Scientist: The target is a group 1 truncated hemoglobin from Marinicauda: MTTIYDRYGGFAKLRKVISDFYERVLDDQRLSPFFEHIEMARLIDHQTKFIASITGGPASFTNSQLQRAHARLGITSGDFRAVVQLLEETFEDHGFESADIAQVMREVRQREGYIVSADVKSDA

The starting nanobody, numbered sequentially along its chain, is: QVQLVESGGGLVQPGGSLRLSCAASGFTDDIIVMAWFRQAPGKEREGVSWLNTGNGYTTYVDSVKDRFTISRHNANNTVYLQMNMLKPEDTAIYYCAAYVRTSSGGREVVSRYWGQGTQVTVSS

In silico complex, binder last:
């Protein structure tokens, strides 16, 4: 049984997806200030390793590392939903099959609690 | 002890004007972007306008473009939102936000801080 990582071209393909994803993030006015000072090539490599780890590739990432990276950023659930939507659309545009995208996005959504730090409660 | 305090909200008739203020205090790190968001009843908090404190560039969502103006008092980290030609759909709680760059351990991180919000109601 091959992994999503292997079926779609490994690290190089995922890096292309993540690079495109961050181009879309940088066009989003509420998200882009978080990245204004960032060396984007290094961020893209780092985030490609995260995606590789959840798609069955050789990298590993701990939830503690994820939480420490995001703990004081003030990320809301709305920000997280925006990020998830952009990432999902990017995978679709790069030709990933819907079942594989659903699996990747499930893994990303499972980690929301380590990323969101400034959720504003809404009665609804 | 960082704090963002909004003021200037209130009740206004359609076509009227209001000016919101946001006073930032206690920030020892660089505020790189000041922004206004709003949240109407039953809706997610949405961005309205952003001001880059380094180069002075401003951006607006389309629904407020040419009606709202974000500006800054250079000496005291106070940001304003001049709202003209107000419409009932502008009714919301308006929040000030500050994107702040912090250096820690040779790494730079941007966090977003929120004010408490000020109510704007546009009704005849």
């Amino acid at each position: 049984m091959t992994t999503i990582y292997d079926r779609y071209g490994g690290f190089a393909k995922l890096r292309k997806v993540i690079s495109d994803f961050y181009e879309r993030v940088l066009d989003d006015q509420r998200l882009s200030p978080f990245f204004e000072h960032i060396e984007m090539a290094r961020l893209i490599d780092h985030q490609t390793k995260f995606i590789a780890s959840i798609t069955g590739g050789p990298a590993s990432f701990t939830n503690s590392q994820l939480q420490r990276a995001h703990a004081r950023l003030g990320i809301t659930s709305g920000d997280f939903r925006a990020v998830v939507q952009l990432l999902e659309e990017t995978f679709e545009d790069h030709g990933f099959e819907s079942a594989d995208i659903a699996q990747v996005m499930r893994e990303v959504r499972q980690r929301e609690g380590y990323i969101v730090s400034a959720d504003v409660k809404s009665d609804a | 002890q960082v704090q963002l305090v909004e003021s200037g909200g209130g009740l206004v008739q359609p076509g009227g004007s209001l000016r919101l203020s946001c006073a930032a205090s206690g920030f020892t790190d660089d505020i790189i972007v000041m922004a206004w968001f709003r949240q109407a009843p039953g809706k997610e908090r949405e961005g309205v306008s952003w001001l880059n404190t380094g180069n002075g560039y401003t951006t607006y969502v389309d629904s407020v473009k040419d009606r709202f103006t974000i500006s800054r008092h250079n000496a005291n980290n106070t940001v304003y939102l001049q709202m003209n030609m107000l419409k009932p759909e502008d009714t919301a709680i308006y929040y000030c936000a500050a994107y702040v760059r912090t250096s820690s351990g040779g790494r730079e991180v941007v966090s977003r801080y929120w004010g408490q919000g000020t109510q704007v109601t546009v009704s005849s």

Colleague: All the structures and binding effects we discuss are computed predictions, with none measured in a laboratory.

Scientist: For the nanobody's I32N mutant, in CDR1, which way does binding move?

Colleague: Sharply down, in the prediction. I32 only grazes the target's P33 and E36, yet with a polar asparagine there, the binder can't be placed reliably. Such light contacts don't explain so large a loss. The starting design remains our template, meaning the best so far.

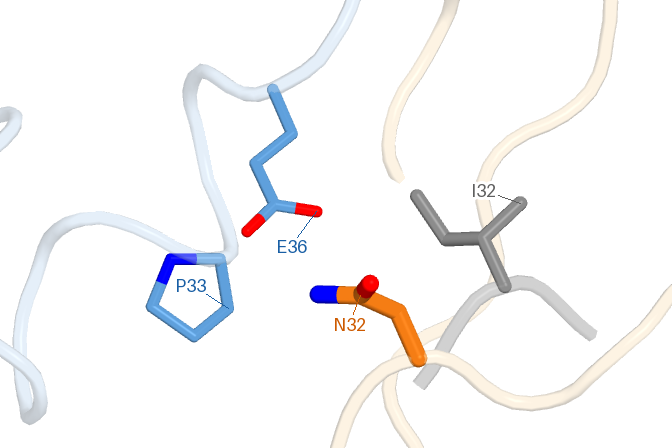
I32N beside target P33 and E36, with the old side chain gray, the new one orange and target residues blue. Each close-up shows one of several predicted models, with close polar atoms joined by dashes; only those that persist from model to model count as bonds in the text.

Scientist: Suppose I say that R112N, in CDR3, would impair recognition. True?

Colleague: True, predicted recognition is badly impaired. R112 forms a salt bridge with the target's D79, rests against its F34 and hydrogen-bonds to its backbone at R30 and L73. The mutant has no convincing binding mode, probably because a short, neutral asparagine replaces neither the reach nor the charge.

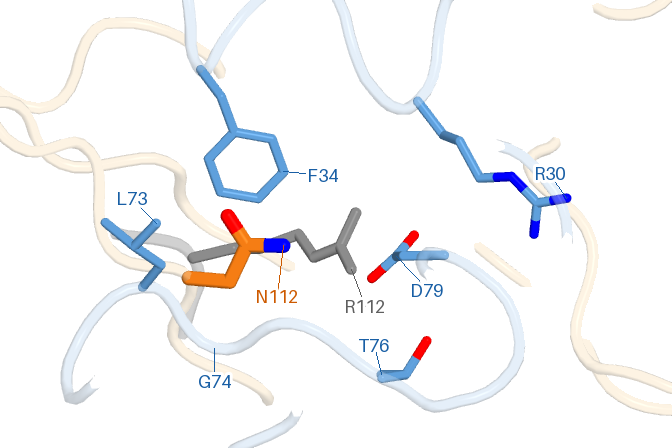
R112N overlaid on the template's pose, with target R30, F34, L73 and D79.

Scientist: Is binding preserved with I32N in CDR1, N52T in CDR2 and S111P in CDR3 together?

Colleague: No, it's predicted to be greatly reduced, and the binder's position becomes uncertain. In the template, N52 hydrogen-bonds to target E36, while S111 bonds to the backbone of target R72 and touches L73. Threonine is shorter than asparagine and proline constrains the backbone, but I32N does comparable damage alone, so I can't assign blame to those two.

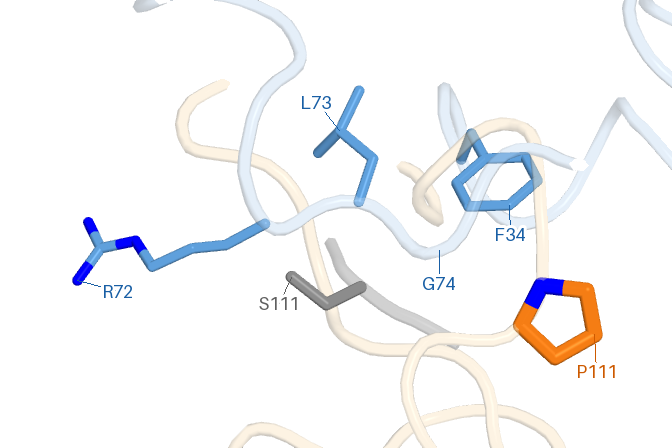
S111P overlaid on the template's pose, with target F34, R72, L73 and G74.

Scientist: Does I32L, combined with R107L and S111A in CDR3, do anything to binding?

Colleague: Yes, it strengthens predicted binding, and this mutant becomes the template. R107 has no lasting contact, whereas L107 nestles against the target's R42, L43 and H46. A111 gives up the serine's hydrogen bond but stays against target L73, and L32 has no consistent partner.

The binder also shifts. Its R101 and S104 gain hydrogen bonds to the target backbone at H37 and A69, and its G106 backbone bonds to target R42. Meanwhile V33 and F37 lose their packing against target P33 and R30, and W50 loses its bond to the backbone of target Q29. The new leucine packing is a plausible source of the gain, though this comparison can't separate the mutations.

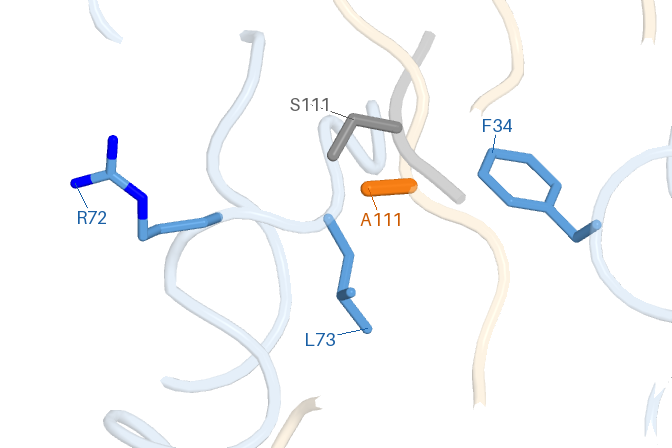
S111A with target F34, R72 and L73.

Scientist: Before I put the reversal L107R on the order sheet, does it hurt binding?

Colleague: Yes, binding is expected to suffer heavily. Without leucine against target R42, L43 and H46, no dependable arrangement emerges. A positive charge may be unwelcome beside R42. The starting design does dock with arginine here, so the lesson is that leucine matters in this background, with L32 and A111 present.

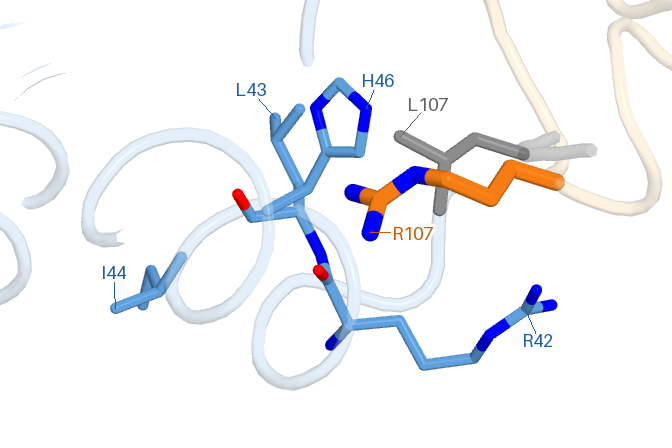
L107R overlaid on the template's pose, with target R42, L43, I44 and H46.

Scientist: Were the binder to carry G106A, next door in CDR3, how would it fare against the template?

Colleague: Likely far worse. The G106 backbone hydrogen-bonds to target R42, and with alanine the modelled complex is unreliable. The added methyl might disturb the loop, but alanine has the same backbone groups, so that contact alone doesn't account for it.

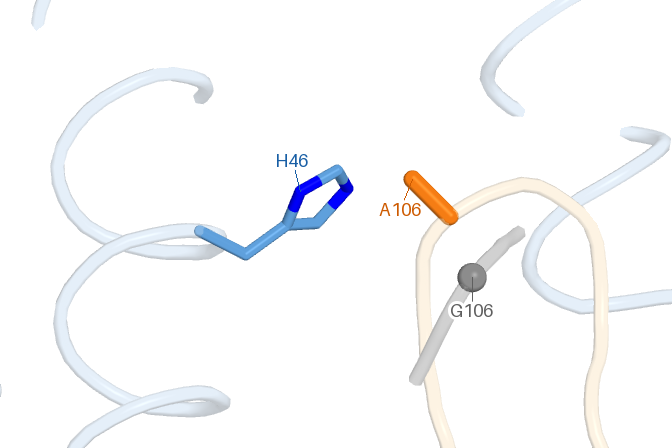
G106A with target H46.

Scientist: Which direction does binding take with Y99W, in CDR3?

Colleague: It deteriorates steeply in the prediction. Y99 lies against target P33, a common pairing of an aromatic ring with proline. Tryptophan is aromatic too, but leaves the binder without a clear placement, perhaps because its larger ring system doesn't fit.

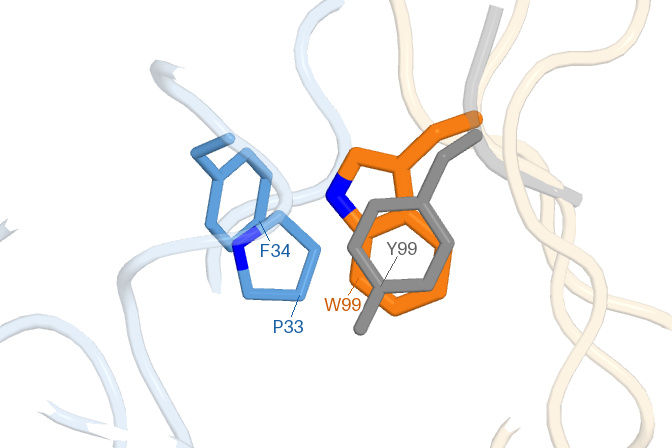
Y99W overlaid on the template's pose, with target P33 and F34.

Scientist: L107T would impair recognition of the target. Is that true?

Colleague: True, predicted recognition is impaired, though less than with arginine. Where leucine covers target R42, L43 and H46, threonine just brushes R42. The binder's S104 also loses its bond to target A69, and new packing by L32 and V33 against target E36 and P33 doesn't make up the difference. This patch seems to want a longer, more hydrophobic side chain.

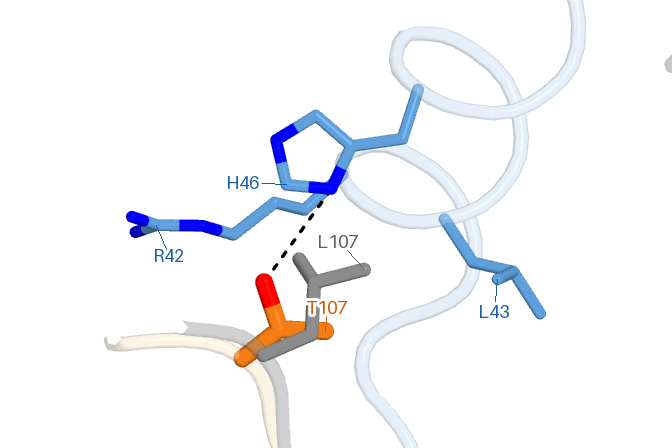
L107T with target R42, L43 and H46.

Scientist: Does binding hold up with Y99I, E108M and A111F, all in CDR3?

Colleague: No, it's computed to fall a long way, with no trustworthy docking. In the template, Y99, E108 and A111 sit against target P33, I38 and L73, respectively. The mutations remove a ring at 99, remove a charge at 108 and add bulk at 111, and any of these could be responsible.

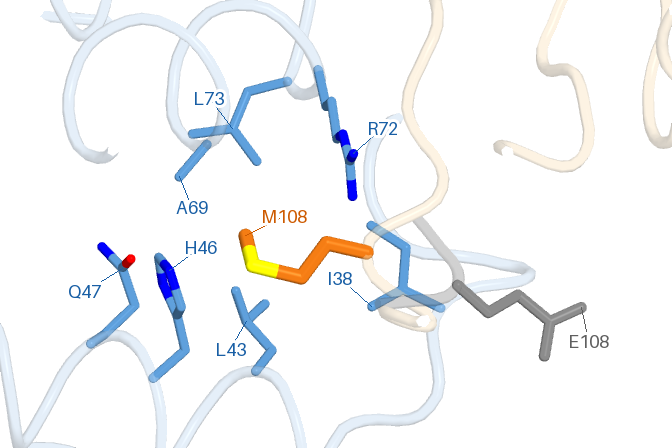
E108M with target I38, L43, H46, Q47, A69, R72 and L73.

Scientist: Does V110K, also in CDR3, affect binding at all?

Colleague: Yes, modelled binding strengthens, so K110 joins the template. Valine simply leans on target F34. Lysine keeps that contact and adds hydrogen bonds to the target backbone at P33 and E36. Its carbon chain presumably stands in for valine while its amino group reaches the carbonyl oxygens. The gain comes despite the binder's R101 losing its bond to target H37.

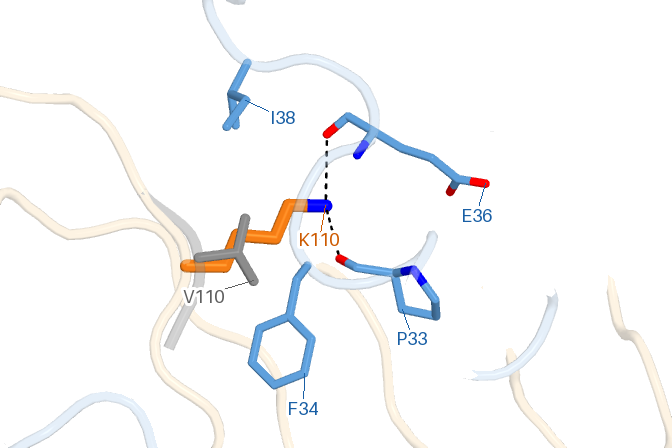
V110K with target P33, F34, E36 and I38.

Scientist: If I order N52Y, in CDR2, should I expect binding to suffer?

Colleague: No, it's predicted to help, and we carry it forward. In the current template, N52 no longer has a steady partner. Tyrosine both hydrogen-bonds to target E36 and packs against it, suggesting that the longer side chain spans a gap that asparagine now can't. The binder's T59 also gains a hydrogen bond to target Q29.

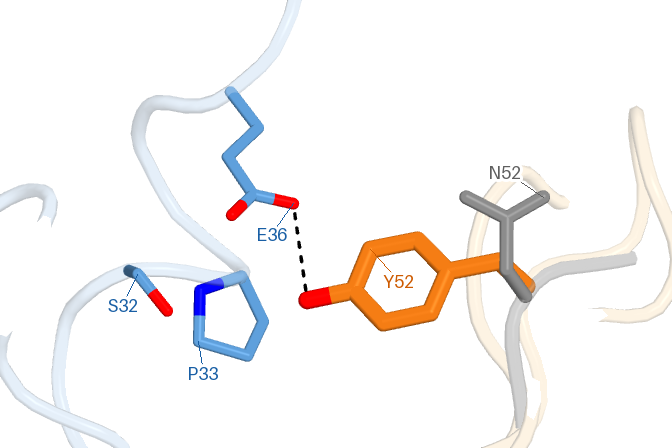
N52Y with target S32, P33 and E36.

Scientist: How would a binder carrying R112M compare with this template?

Colleague: Likely much worse, with no well-defined complex predicted. R112 now packs against target F34, bonds to the target backbone at L73 and G74, and retains the salt bridge to D79. Methionine offers length and hydrophobic surface, so its failure points to a need for arginine's charged, hydrogen-bonding tip.

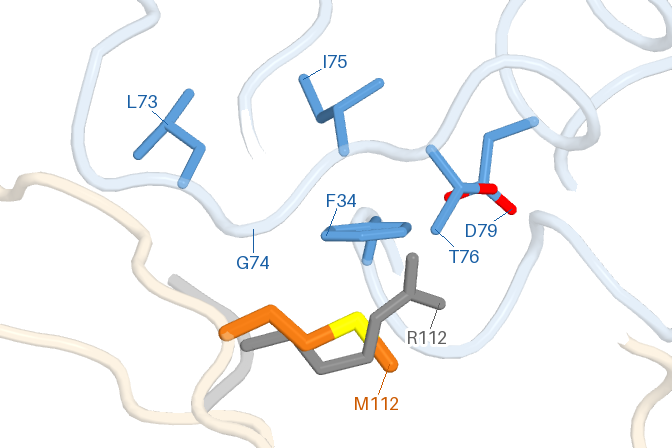
R112M overlaid on the template's pose, with target F34, L73, G74 and D79.

Scientist: For the CDR3 mutant with E108I, K110R and A111L, which way does binding go, if it changes?

Colleague: Far downward, by prediction, and where the binder sits is unclear. The template has E108 against target I38, K110 bonded to the backbone of target P33 and E36, and A111 against target L73. Arginine might miss lysine's bonding geometry, or either hydrophobic replacement might fit poorly. Their effects can't be separated here.

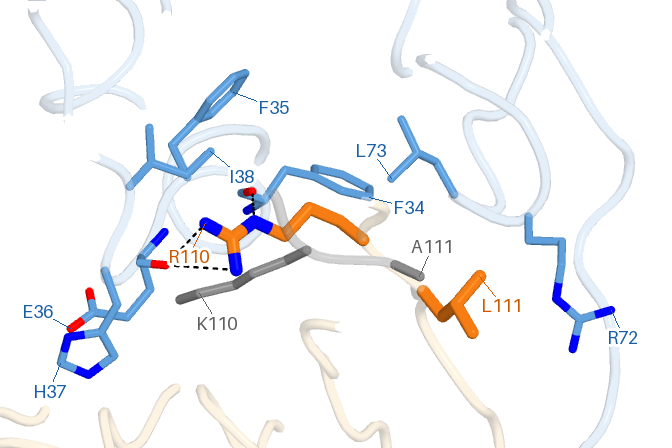
K110R and A111L with target F34, E36, I38, R72 and L73.

Scientist: True or false: R101Y, in CDR3, would impair recognition?

Colleague: True, and the predicted loss is severe. In this template R101 again hydrogen-bonds to the backbone of target H37, while the mutant finds no credible fit. A rigid ring may be a poor substitute for a flexible, charged chain. Still, V110K improves the design while losing that same bond, so the bond is probably not the whole explanation.

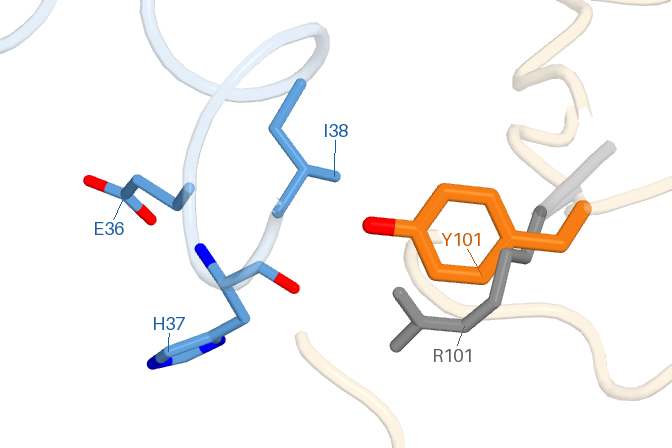
R101Y overlaid on the template's pose, with target E36, H37 and I38.

Scientist: Is binding preserved in the CDR2 mutant W50L?

Colleague: No, computed binding is reduced. Tryptophan spans target Q29 and P33, but leucine reaches only P33, and the binder's T59 and Y60 lose their hydrogen bonds to Q29. S104 and W114 pick up packing against target A69 and V120 without recovering the loss. I infer that the broad ring helps hold this edge of the interface together.

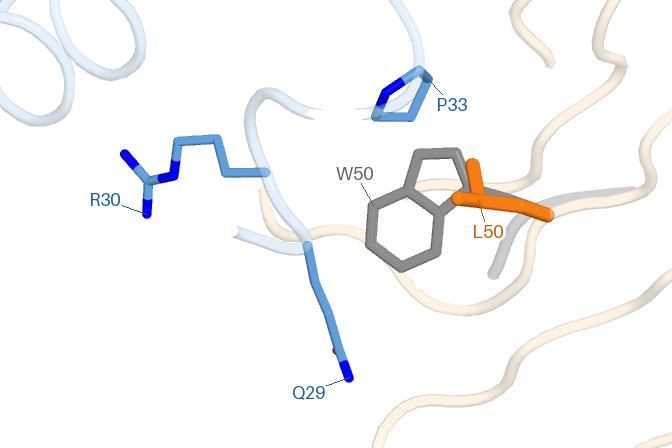
W50L with target Q29, R30 and P33.

Scientist: Do L107R, E108D and R112K together make any difference?

Colleague: Yes, they greatly weaken predicted binding and leave the docking unresolved. L107R removes the leucine lying against target R42, L43 and H46, E108D shortens the side chain on target I38, and R112K keeps the charge facing target D79 but changes its shape. Since L107R is very damaging alone, this doesn't tell us whether the two conservative mutations are tolerated.

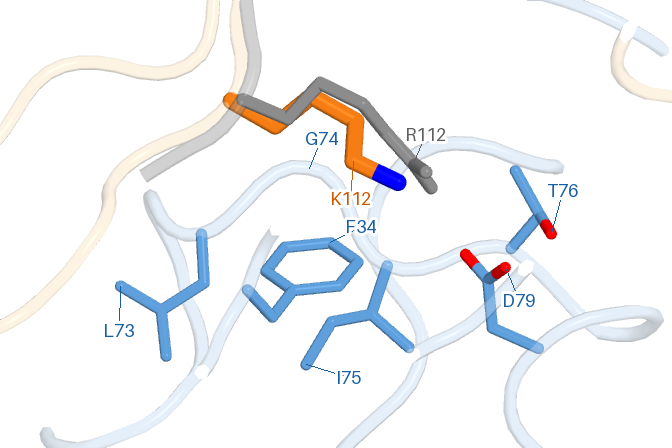
R112K overlaid on the template's pose, with target F34, L73, G74 and D79.

Scientist: Before L107D goes on the order sheet, would it hurt binding?

Colleague: Yes, the prediction has binding suffering badly, with no reliable orientation. You might expect aspartate to pair with target R42, but leucine also contacts the target's L43 and H46. Both charges fare very poorly here and threonine falls short too, which suggests that hydrophobic packing is what counts.

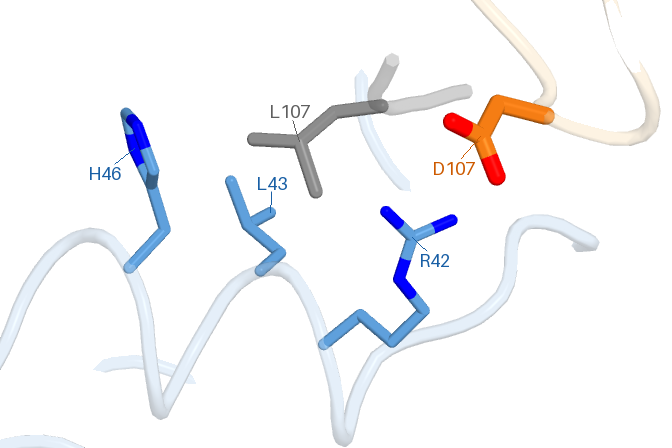
L107D overlaid on the template's pose, with target R42, L43 and H46.

Scientist: Were the binder to carry G106N, how would it fare?

Colleague: Likely on par with the template, which keeps its glycine. The backbone hydrogen bond to target R42 gives way to a glancing touch at little predicted cost. So neither that bond nor glycine appears essential, and because asparagine is larger than alanine, simple crowding can't explain G106A. The contacts leave that difference unexplained.

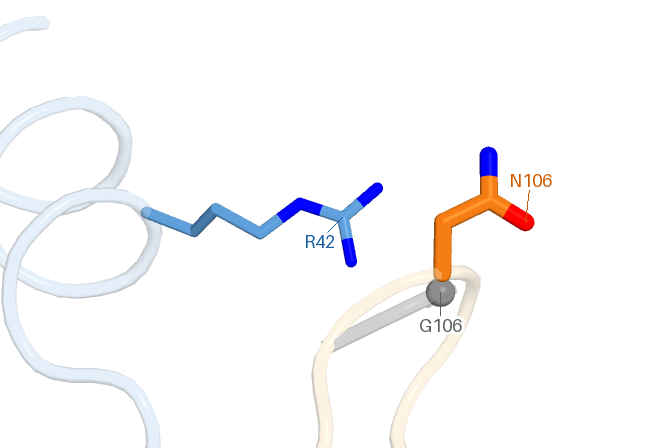
G106N with target R42.

Scientist: Which design comes out best overall?

Colleague: The one carrying I32L, N52Y, R107L, V110K and S111A. It's predicted to bind far better than the start, although confidence in its interface is only moderate. Its sequence is: QVQLVESGGGLVQPGGSLRLSCAASGFTDDILVMAWFRQAPGKEREGVSWLYTGNGYTTYVDSVKDRFTISRHNANNTVYLQMNMLKPEDTAIYYCAAYVRTSSGGLEVKARYWGQGTQVTVSS

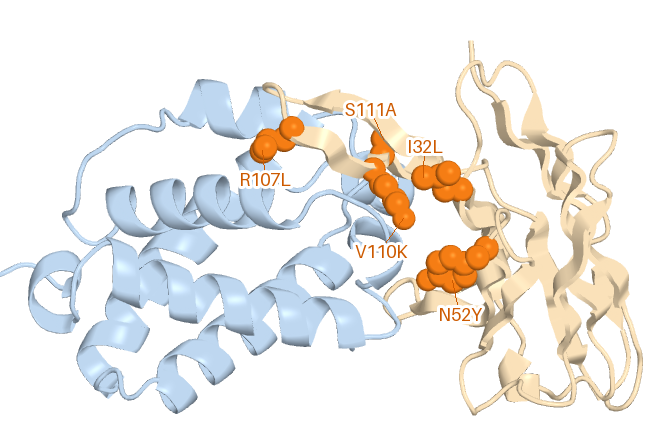
The whole final complex, with the target pale blue, the binder pale orange and side chains that differ from the start as orange spheres.

Scientist: What does this target want from a binder, then?

Colleague: The predictions favor an interface carried mainly by CDR3. They prefer a hydrophobic leucine at 107 against target R42, L43 and H46, and a lysine at 110 that lies on target F34 while reaching the backbone at P33 and E36. They favor arginine at 112 for the salt bridge to target D79, arginine at 101 near target H37, and tyrosine at 99 against target P33 and F34. In CDR2 they reward large aromatics, with W50 across target Q29 and P33, and Y52 bonding to target E36.

They argue against charged or small polar residues at 107, uncharged replacements at 112, and the individual mutations I32N, W50L, Y99W, R101Y and G106A. E108 and A111 are reasonable to keep, though those positions change only in combinations. Overall, the predictions favor side chains that pack against the target and, where a polar partner lies within reach, bond to it as well.